A helical minibinder for a MarR family regulator

A lone tryptophan stood among the leucines, valines and charged residues of a largely helical site on the target, a DNA-binding MarR family transcriptional regulator from Paeniglutamicibacter. The binder was a 90-residue miniprotein. All structures and effects described here were computed from models of the interface, and none was measured.

Target sequence: MEISRVAQQADPATGGVDAMSELRNAVVESRRLVQQVLPVLRASELSLEEWLILDVLAVSEGLSMNEIGTATRASNATLSRHVDALVGRSLAYREVAFDDRRKLVVFLSPRGRALFDSITHNLLTLADSTA

Starting binder: SKKALLAFAKEYLAFLKKLKKFLKKSKFDFDDLIDLIDKYIKYAEKVIKKLEDADDDDDDEKEYARLRSGLIGSAYNLAQALEAAIAKNQ

Backbone model:
């Protein structure tokens, strides 16, 4: 006799409490795995989302917003806000494409490249220490 | 260093496989989340294979930084997907 799959859904407001607890534990564990980079990013006043954007820009000759979203696997819903934050700090800049004024291309600025290189160096040093 | 990155990638892969196992036993429909986890398992396995195949004398720091960024980015995106699944089922 199979143990009933519905035995754990006694109340819609609390339905699947054990499952939700395990999902929350997995959130904590996922965040623990990335926590190594957070001190370096915090010291540079970067969110993880901002750093991931700088990372893809650092190896590119400018990317459209769609290209950034694809490369970072980020939701486009908040991507514009994160790019705005980088532009506001002069770490990235936008240009309208010469032959398509509806297309915005985002570039890594010289200041953004210097910051990204510094973070990359610190992360390599940190990874060696936490081995 | 390659050794530290390999250890991190193996830890991440073990976490993903454990999480997938838990989600498959759940009574809730986690098919979309399991699909995402399968994508990240495949990515982590490719990273591990690349690092294990690399010559110990070749130290490509930029490639290692890129691989680490990919693993960390996937772990961050996974956390976002897990939070969305929690919100959907409350």
């Amino acid at each position: 006799m199979e143990i009933s799959r519905v035995a754990q859904q006694a109340d819609p407001a609390t339905g699947g409490v054990d499952a939700m607890s395990e999902l929350r534990n997995a959130v904590v564990e996922s965040r623990r795995l990335v926590q190594q980079v957070l001190p370096v990013l915090r010291a540079s006043e970067l969110s993880l989302e901002e750093w991931l954007i700088l990372d893809v820009l650092a190896v590119s000759e400018g990317l459209s917003m769609n290209e950034i979203g694809t490369a970072t696997r980020a939701s486009n819903a908040t991507l514009s806000r994160h790019v705005d934050a980088l532009v506001g700090r002069s770490l990235a800049y936008r240009e309208v494409a010469f032959d398509d004024r509806r297309k915005l291309v985002v570039f890594l600025s010289p200041r953004g490249r210097a910051l990204f290189d510094s973070i990359t160096h610190n992360l390599l040093t940190l990874a060696d220490s936490t081995a | 260093s390659k050794k530290a990155l390999l250890a991190f990638a193996k830890e991440y892969l073990a976490f993903l496989k454990k999480l997938k196992k838990f989600l498959k036993k759940s009574k809730f429909d986690f098919d979309d989340l399991i699909d995402l986890i399968d994508k990240y398992i495949k990515y982590a396995e490719k990273v591990i294979k690349k690092l294990e195949d690399a010559d110990d004398d070749d130290d490509d720091e930029k490639e290692y930084a890129r691989l680490r960024s990919g693993l960390i980015g996937s772990a961050y995106n996974l956390a976002q997907a897990l939070e969305a699944a929690i919100a959907k089922n409350q």

The starting binder met the target mainly through its helices 1 and 3. Each variant was built on the running best and compared with it. Substituted positions always belong to the binder.

The first variant changed R to Y at position 68, in helix 3, where the arginine grazed target L123 and A127. With this substitution adopted, the target was predicted to be held more tightly. The tyrosine packed against both residues and hydrogen-bonded to target Q36. A ring probably suited this nonpolar patch better than a charge, and the variant became the running best.

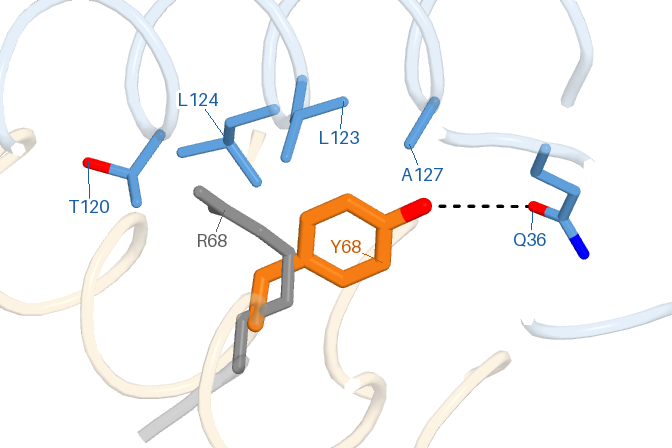
R to Y at position 68 near Q36, L123 and A127, with the old side chain gray, the new one orange and target residues blue. These views use one predicted model apiece and draw its polar contacts as dashes; the description keeps to bonds found in a majority of the models.

Next came A to Q at position 79, in helix 3, where the alanine lay lightly against target V27, S30 and R31. The computed verdict for binding was little change. Glutamine packed on R31 but formed no hydrogen bond, and it was not kept.

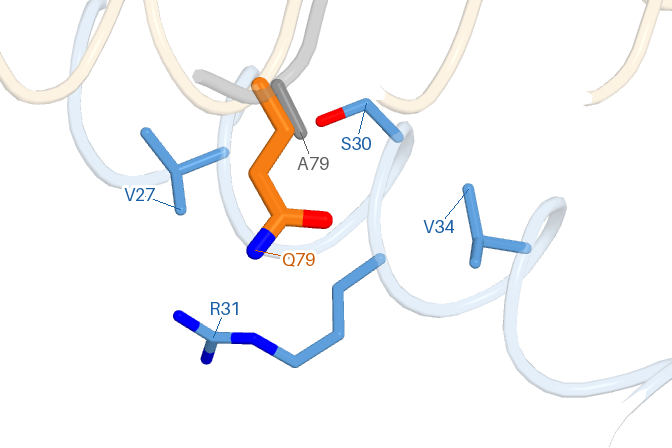
A to Q at position 79, beside target V27, S30 and R31.

Another variant combined F to M at position 22, L to F at 67 and S to R at 69. Binder F22 rested on target A19 and E22, L67 had no steady partner, and S69 touched W51, the tryptophan, while hydrogen-bonding to target D55. According to the prediction, the binder held the target about as well as before. Arginine gained a salt bridge with D55 and a hydrogen bond to target T120, while methionine lost A19. Gains and losses may have cancelled.

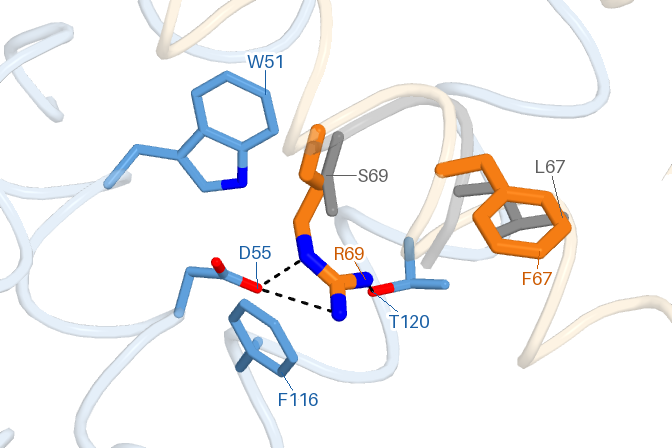
S to R at position 69 and L to F at 67, with target W51, D55, F116 and T120.

The next substitutions were F to M at position 15, F to Y at 22, L to Y at 82 and I to G at 86. The old side chains lined the target helix running from A19 to E29, with I86 on L23 and R24. Modelling indicated that the target would be held more weakly. Methionine scarcely reached E29 and glycine touched nothing steadily. Lost packing plausibly outweighed the new contacts of the tyrosines, and the set was discarded.

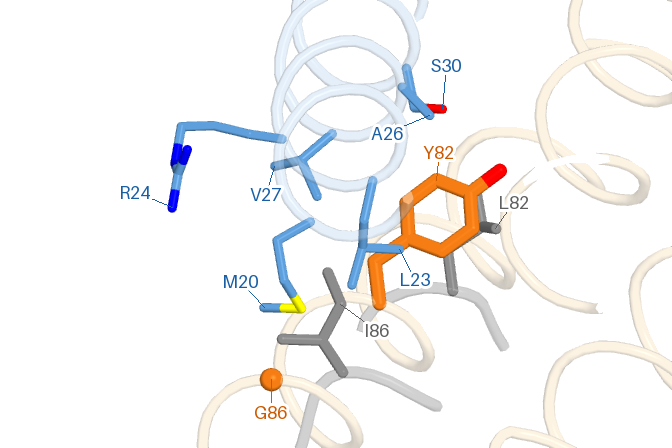
L to Y at position 82 and I to G at 86, with target L23, R24, A26 and V27.

F to V at position 22 then replaced only the helix 1 ring that lay on target A19 and E22. The predicted verdict was no real change, and the running best stood. Valine retained E22 alone, suggesting that the ring was dispensable.

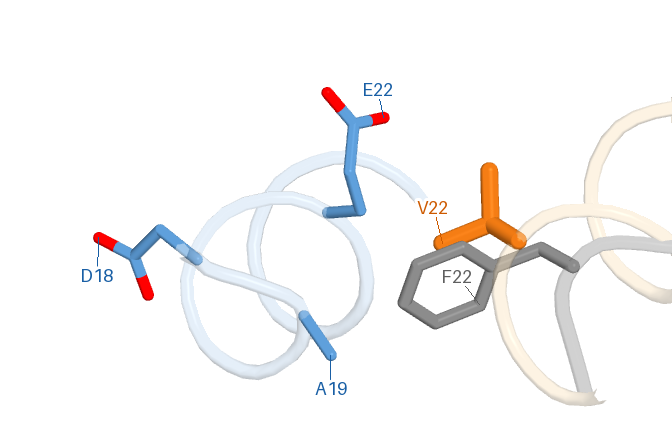
F to V at position 22, near target A19 and E22.

The following variant made F to E at position 22, E to D at 61, S to E at 69 and Y to F at 76. Besides the contacts of F22 and S69, this involved hydrogen bonds from binder E61 to target H121 and from binder Y76 to target E49. By the prediction, the binder became worse at holding the target. Both bonds vanished, and the new glutamates sat near target E22 and D55. Repulsion between like charges was a likely contributor, although no substitution was isolated.

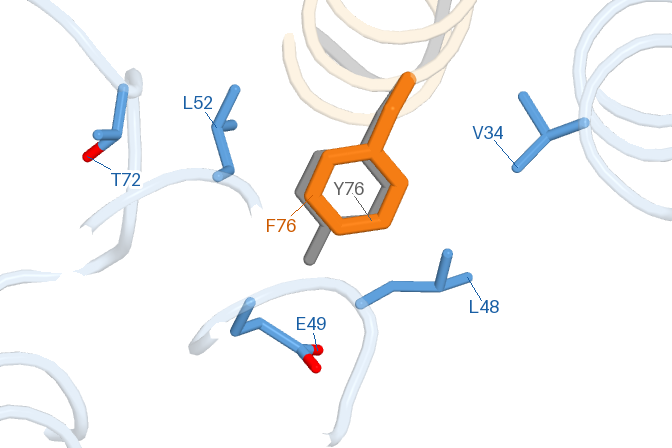
Y to F at position 76, with target V34, L48, E49 and L52.

K to Y at position 62 replaced a helix 3 lysine that brushed target D117. The target was expected to be held about equally tightly. Tyrosine hydrogen-bonded to target R113 and D117, perhaps too near the solvent to matter, and was not retained.

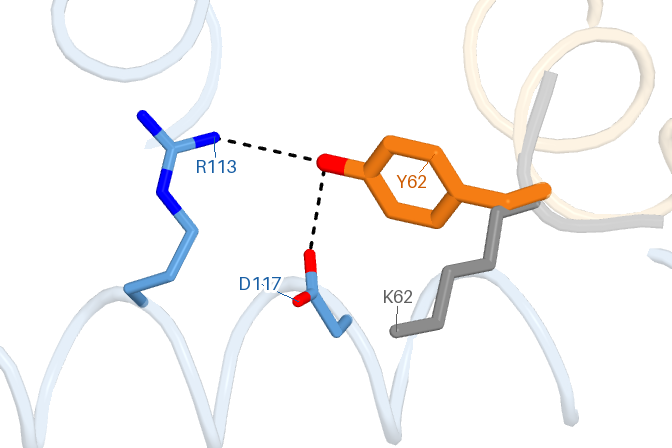
K to Y at position 62, beside target R113 and D117.

Then came S to L at position 1, L to F at 5, L to I at 33 and L to V at 36. Binder S1 hydrogen-bonded to target D128 and L5 had no steady partner, while in helix 2, L33 skimmed target L23 and L36 packed on target R73. The computed verdict was impairment. Position 1 gained packing but kept only its backbone bond, and both helix 2 contacts disappeared. Those losses, or β-branched residues unsettling the helix, could have been responsible.

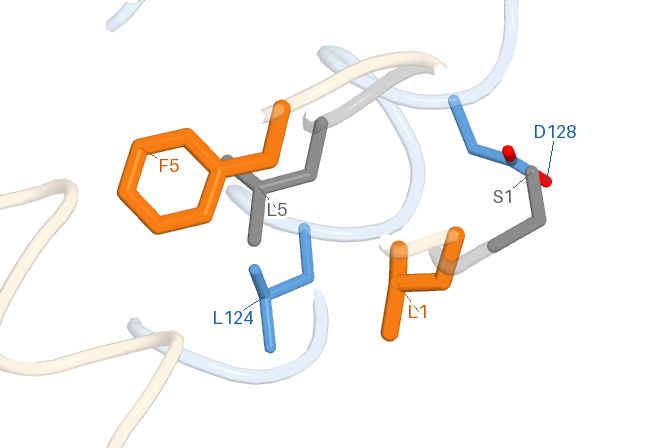
S to L at position 1 and L to F at 5, with target L124 and D128.

A further variant made S to G at position 1, S to N at 69, I to V at 72 and N to M at 89. The serines bonded to target D128 and D55, I72 lay on target V37 and W51, and N89 on target M20. The prediction left the binder no better or worse at holding the target. Asparagine preserved the bond to D55, and methionine spread onto A19 and L23, possibly offsetting valine's loss of W51.

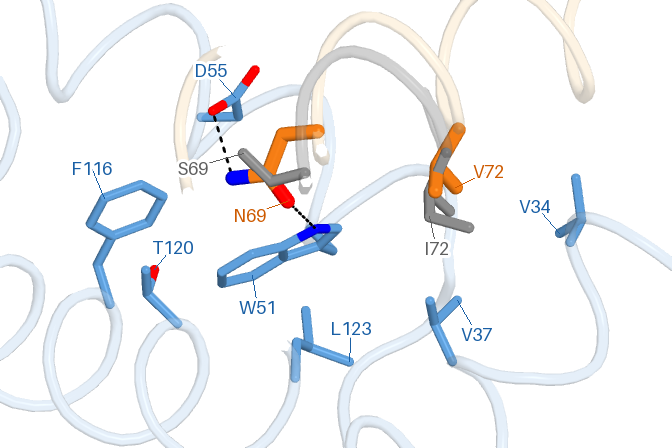
S to N at position 69 and I to V at 72, with target V37, W51 and D55.

K to E at position 62 reversed the charge that brushed target D117. The modelled grip on the target stayed about the same. Even a like charge beside D117 was tolerated, which again suggested a peripheral position. The lysine stayed.

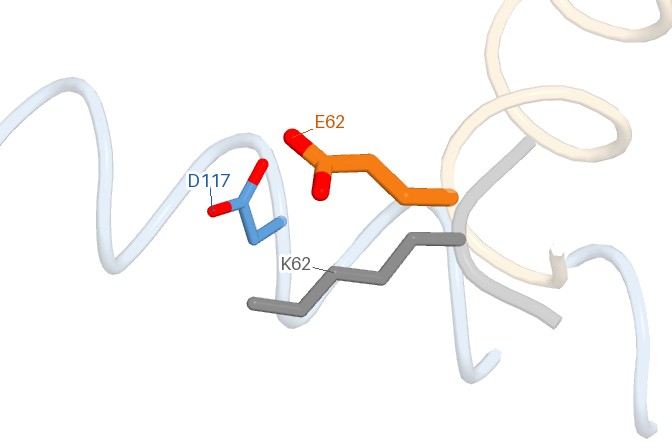
K to E at position 62, next to target D117.

The next variant joined A to P at position 4, F to Y at 8, A to Q at 79 and A to V at 87. In helix 1, A4 grazed target A127, D128 and A131, and F8 packed on target L33. A79 had its light contacts, and A87 none that were steady. The predicted verdict for binding was improvement. Proline settled on A127 and D128, while tyrosine reached Q36 and hydrogen-bonded to the backbone of L33. Since Q79 had done little alone and V87 made no steady contact, the helix 1 pair seemed the likelier source. All four entered the running best.

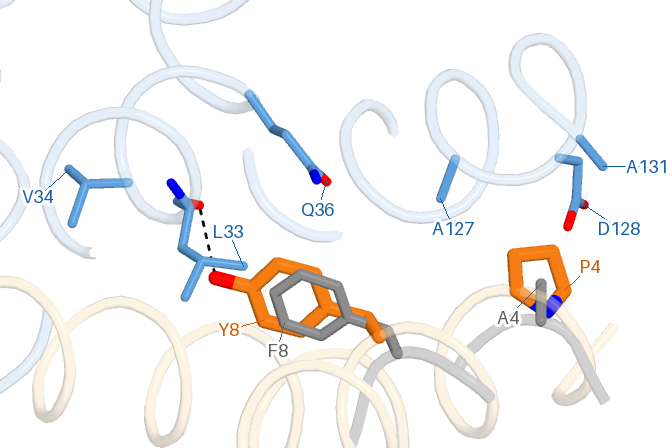
F to Y at position 8 and A to P at 4, with target L33, Q36, A127 and D128.

F to I at position 28 altered a loop residue lying on target A19 and M20. According to the prediction, the binder held the target much as before. Isoleucine made only glancing contacts, implying that this ring contributed little, and it was not adopted.

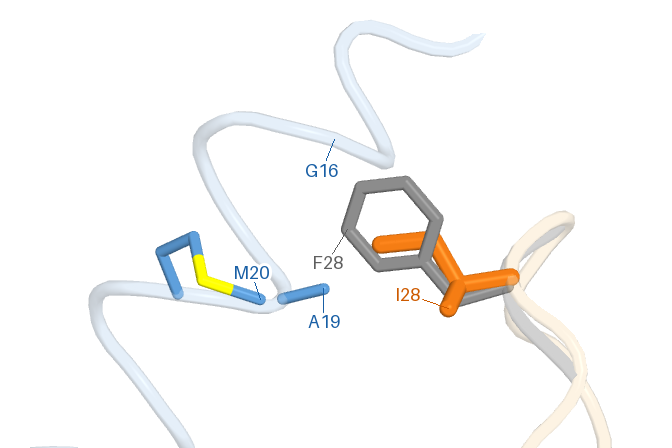
F to I at position 28, near target G16, A19 and M20.

F to I at position 22, R to F at 66 and I to L at 86 came together. The old residues touched target A19 and E22, V59, and L23 and R24, respectively. The target was predicted to be held just as tightly. Position 22 lost A19, position 66 kept V59, and leucine added M20, so packing was probably conserved overall.

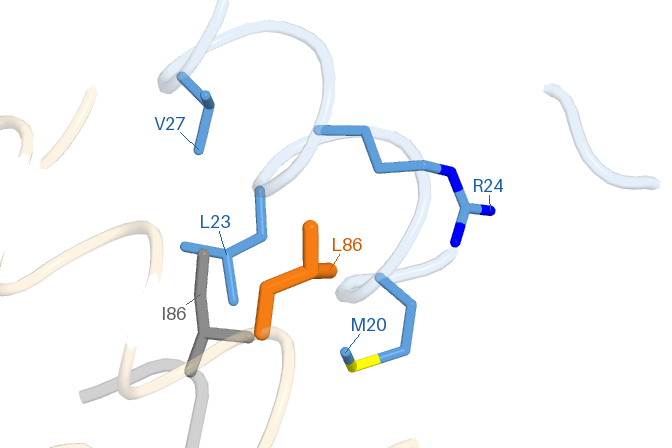
I to L at position 86, with target M20, L23 and R24.

Another set comprised P to K at position 4, F to T at 22 and I to T at 72. The proline lay on target A127 and D128, the phenylalanine on A19 and E22, and the isoleucine on V34 and W51. The computed verdict was weaker binding. Positions 4 and 72 kept their neighbours, so contacts alone explained little. A polar hydroxyl among target V34, V37 and W51 may have been costly.

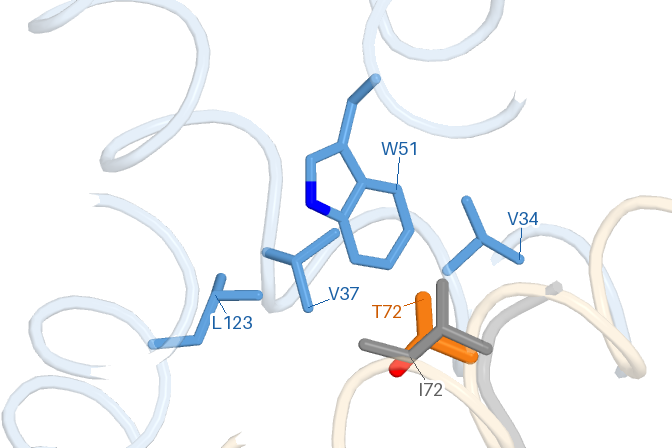
I to T at position 72, among target V34, V37, W51 and L123.

In helix 3, the next variant made E to V at position 61, Y to A at 76 and N to A at 77. Binder E61 bonded to target H121, Y76 bonded to E49 while touching V34, L48 and L52, and N77 packed on R73. The prediction made the binder far better at holding the target. Both hydrogen bonds were lost, but A76 still touched L48 and L52, A77 met target T72, and binder A65 and I72 newly reached target L124 and L123. Smaller side chains may have let the helix seat more snugly, though credit belonged to the group. It became the running best.

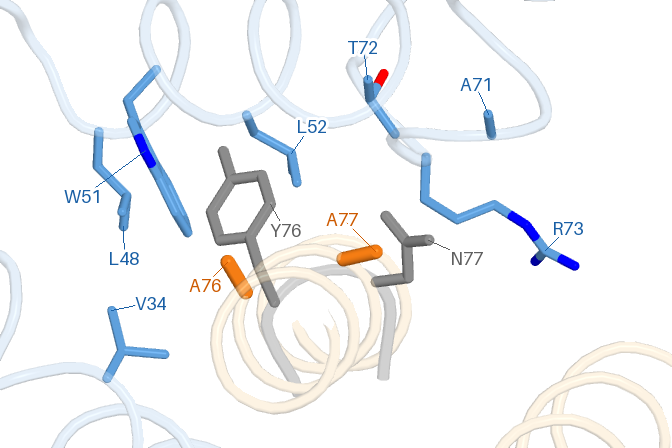
Y to A at position 76 and N to A at 77, with target L48, L52, T72 and R73.

G to M at position 73 changed a helix 3 glycine that just reached target W51, L52 and D55. With methionine there, the target was predicted to be held far more weakly. The side chain packed on all three, but binder I72 lost L123 and A76 lost L52. It apparently wedged the helix away, and the glycine stayed.

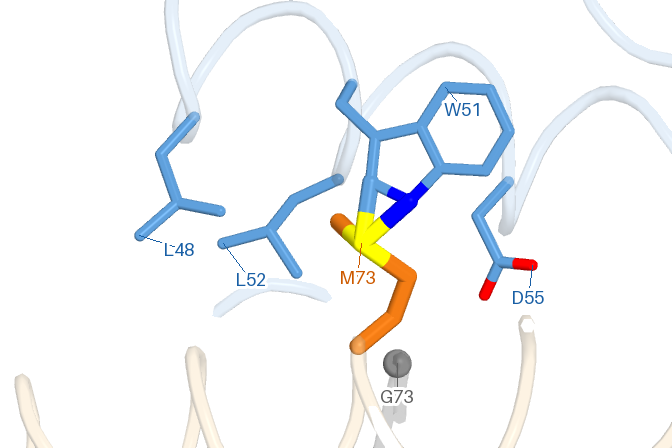
G to M at position 73, facing target W51, L52 and D55.

Then came E to G at position 11, G to K at 73 and A to V at 75. Binder E11 formed a salt bridge with target R32, G73 faced W51, L52 and D55, and A75 grazed S30, L33 and V34. The computed verdict was severe impairment. The salt bridge disappeared, lysine pressed on L52, valine packed more fully, and binder A65 and Y68 each lost contact with part of the target. Crowding at 73 fitted the methionine result, although the other substitutions could have contributed.

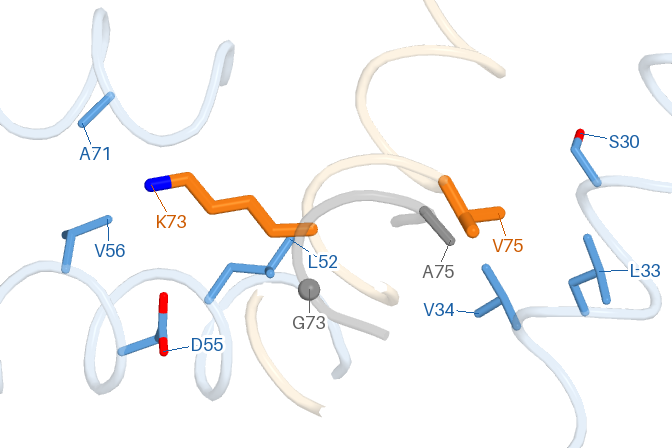
G to K at position 73 and A to V at 75, with target S30, L33, V34 and L52.

F to L at position 28, F to W at 30 and V to L at 61 replaced loop rings on target G16, A19 and L23, and a valine grazing target L124. According to the prediction, the binder was neither better nor worse at holding the target. Position 28 loosened, tryptophan kept L23, and position 61 packed on L124, perhaps an even exchange. The running best was unchanged.

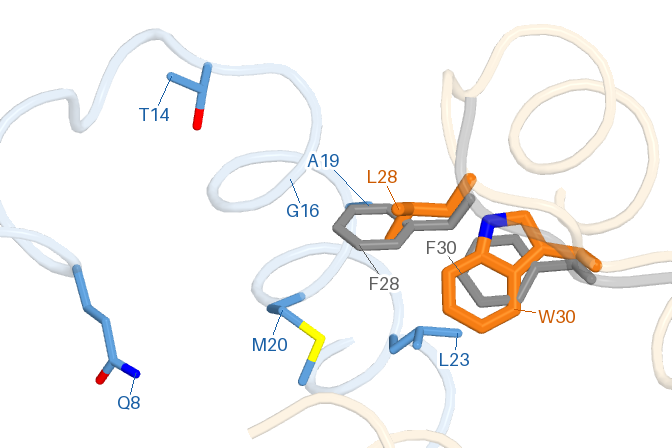
F to L at position 28 and F to W at 30, with target G16, A19 and L23.

The overall best design carried P4, Y8, V61, Y68, A76, A77, Q79 and V87. Its modelled interface was confident, and its predicted binding far better than at the start.

Final binder: SKKPLLAYAKEYLAFLKKLKKFLKKSKFDFDDLIDLIDKYIKYAEKVIKKLEDADDDDDDVKEYARLYSGLIGSAAALQQALEAAIVKNQ

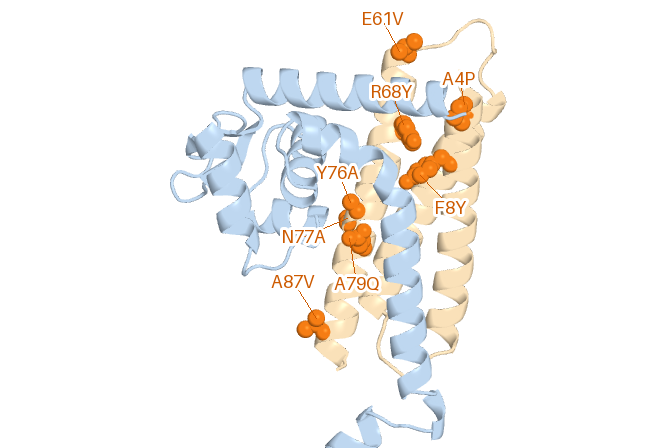
The final complex, with the target pale blue, the binder pale orange and side chains that differ from the start as orange spheres.

The predictions favored a binder whose helix 3 lay close against target W51 and L52, with glycine at 73, a nonpolar residue at 72 and, as part of a group, alanines at 76 and 77 with valine at 61. Tyrosine at 68 suited target L123 and A127, and tyrosine at 8, introduced with proline at 4, suited L33 and Q36. Hydrophobic residues at 15, 82 and 86 covered the target from L23 to L33, while glutamates at 11 and 83 paired with R32 and R31. Positions 28 and 62 were tolerant, and 22 accepted several nonpolar residues. The clearest thing to avoid was a long side chain at 73. Less certainly, the predictions disfavored acids facing target E22 and D55, a polar residue at 72, and stripping away the packing at 15, 36 or 86.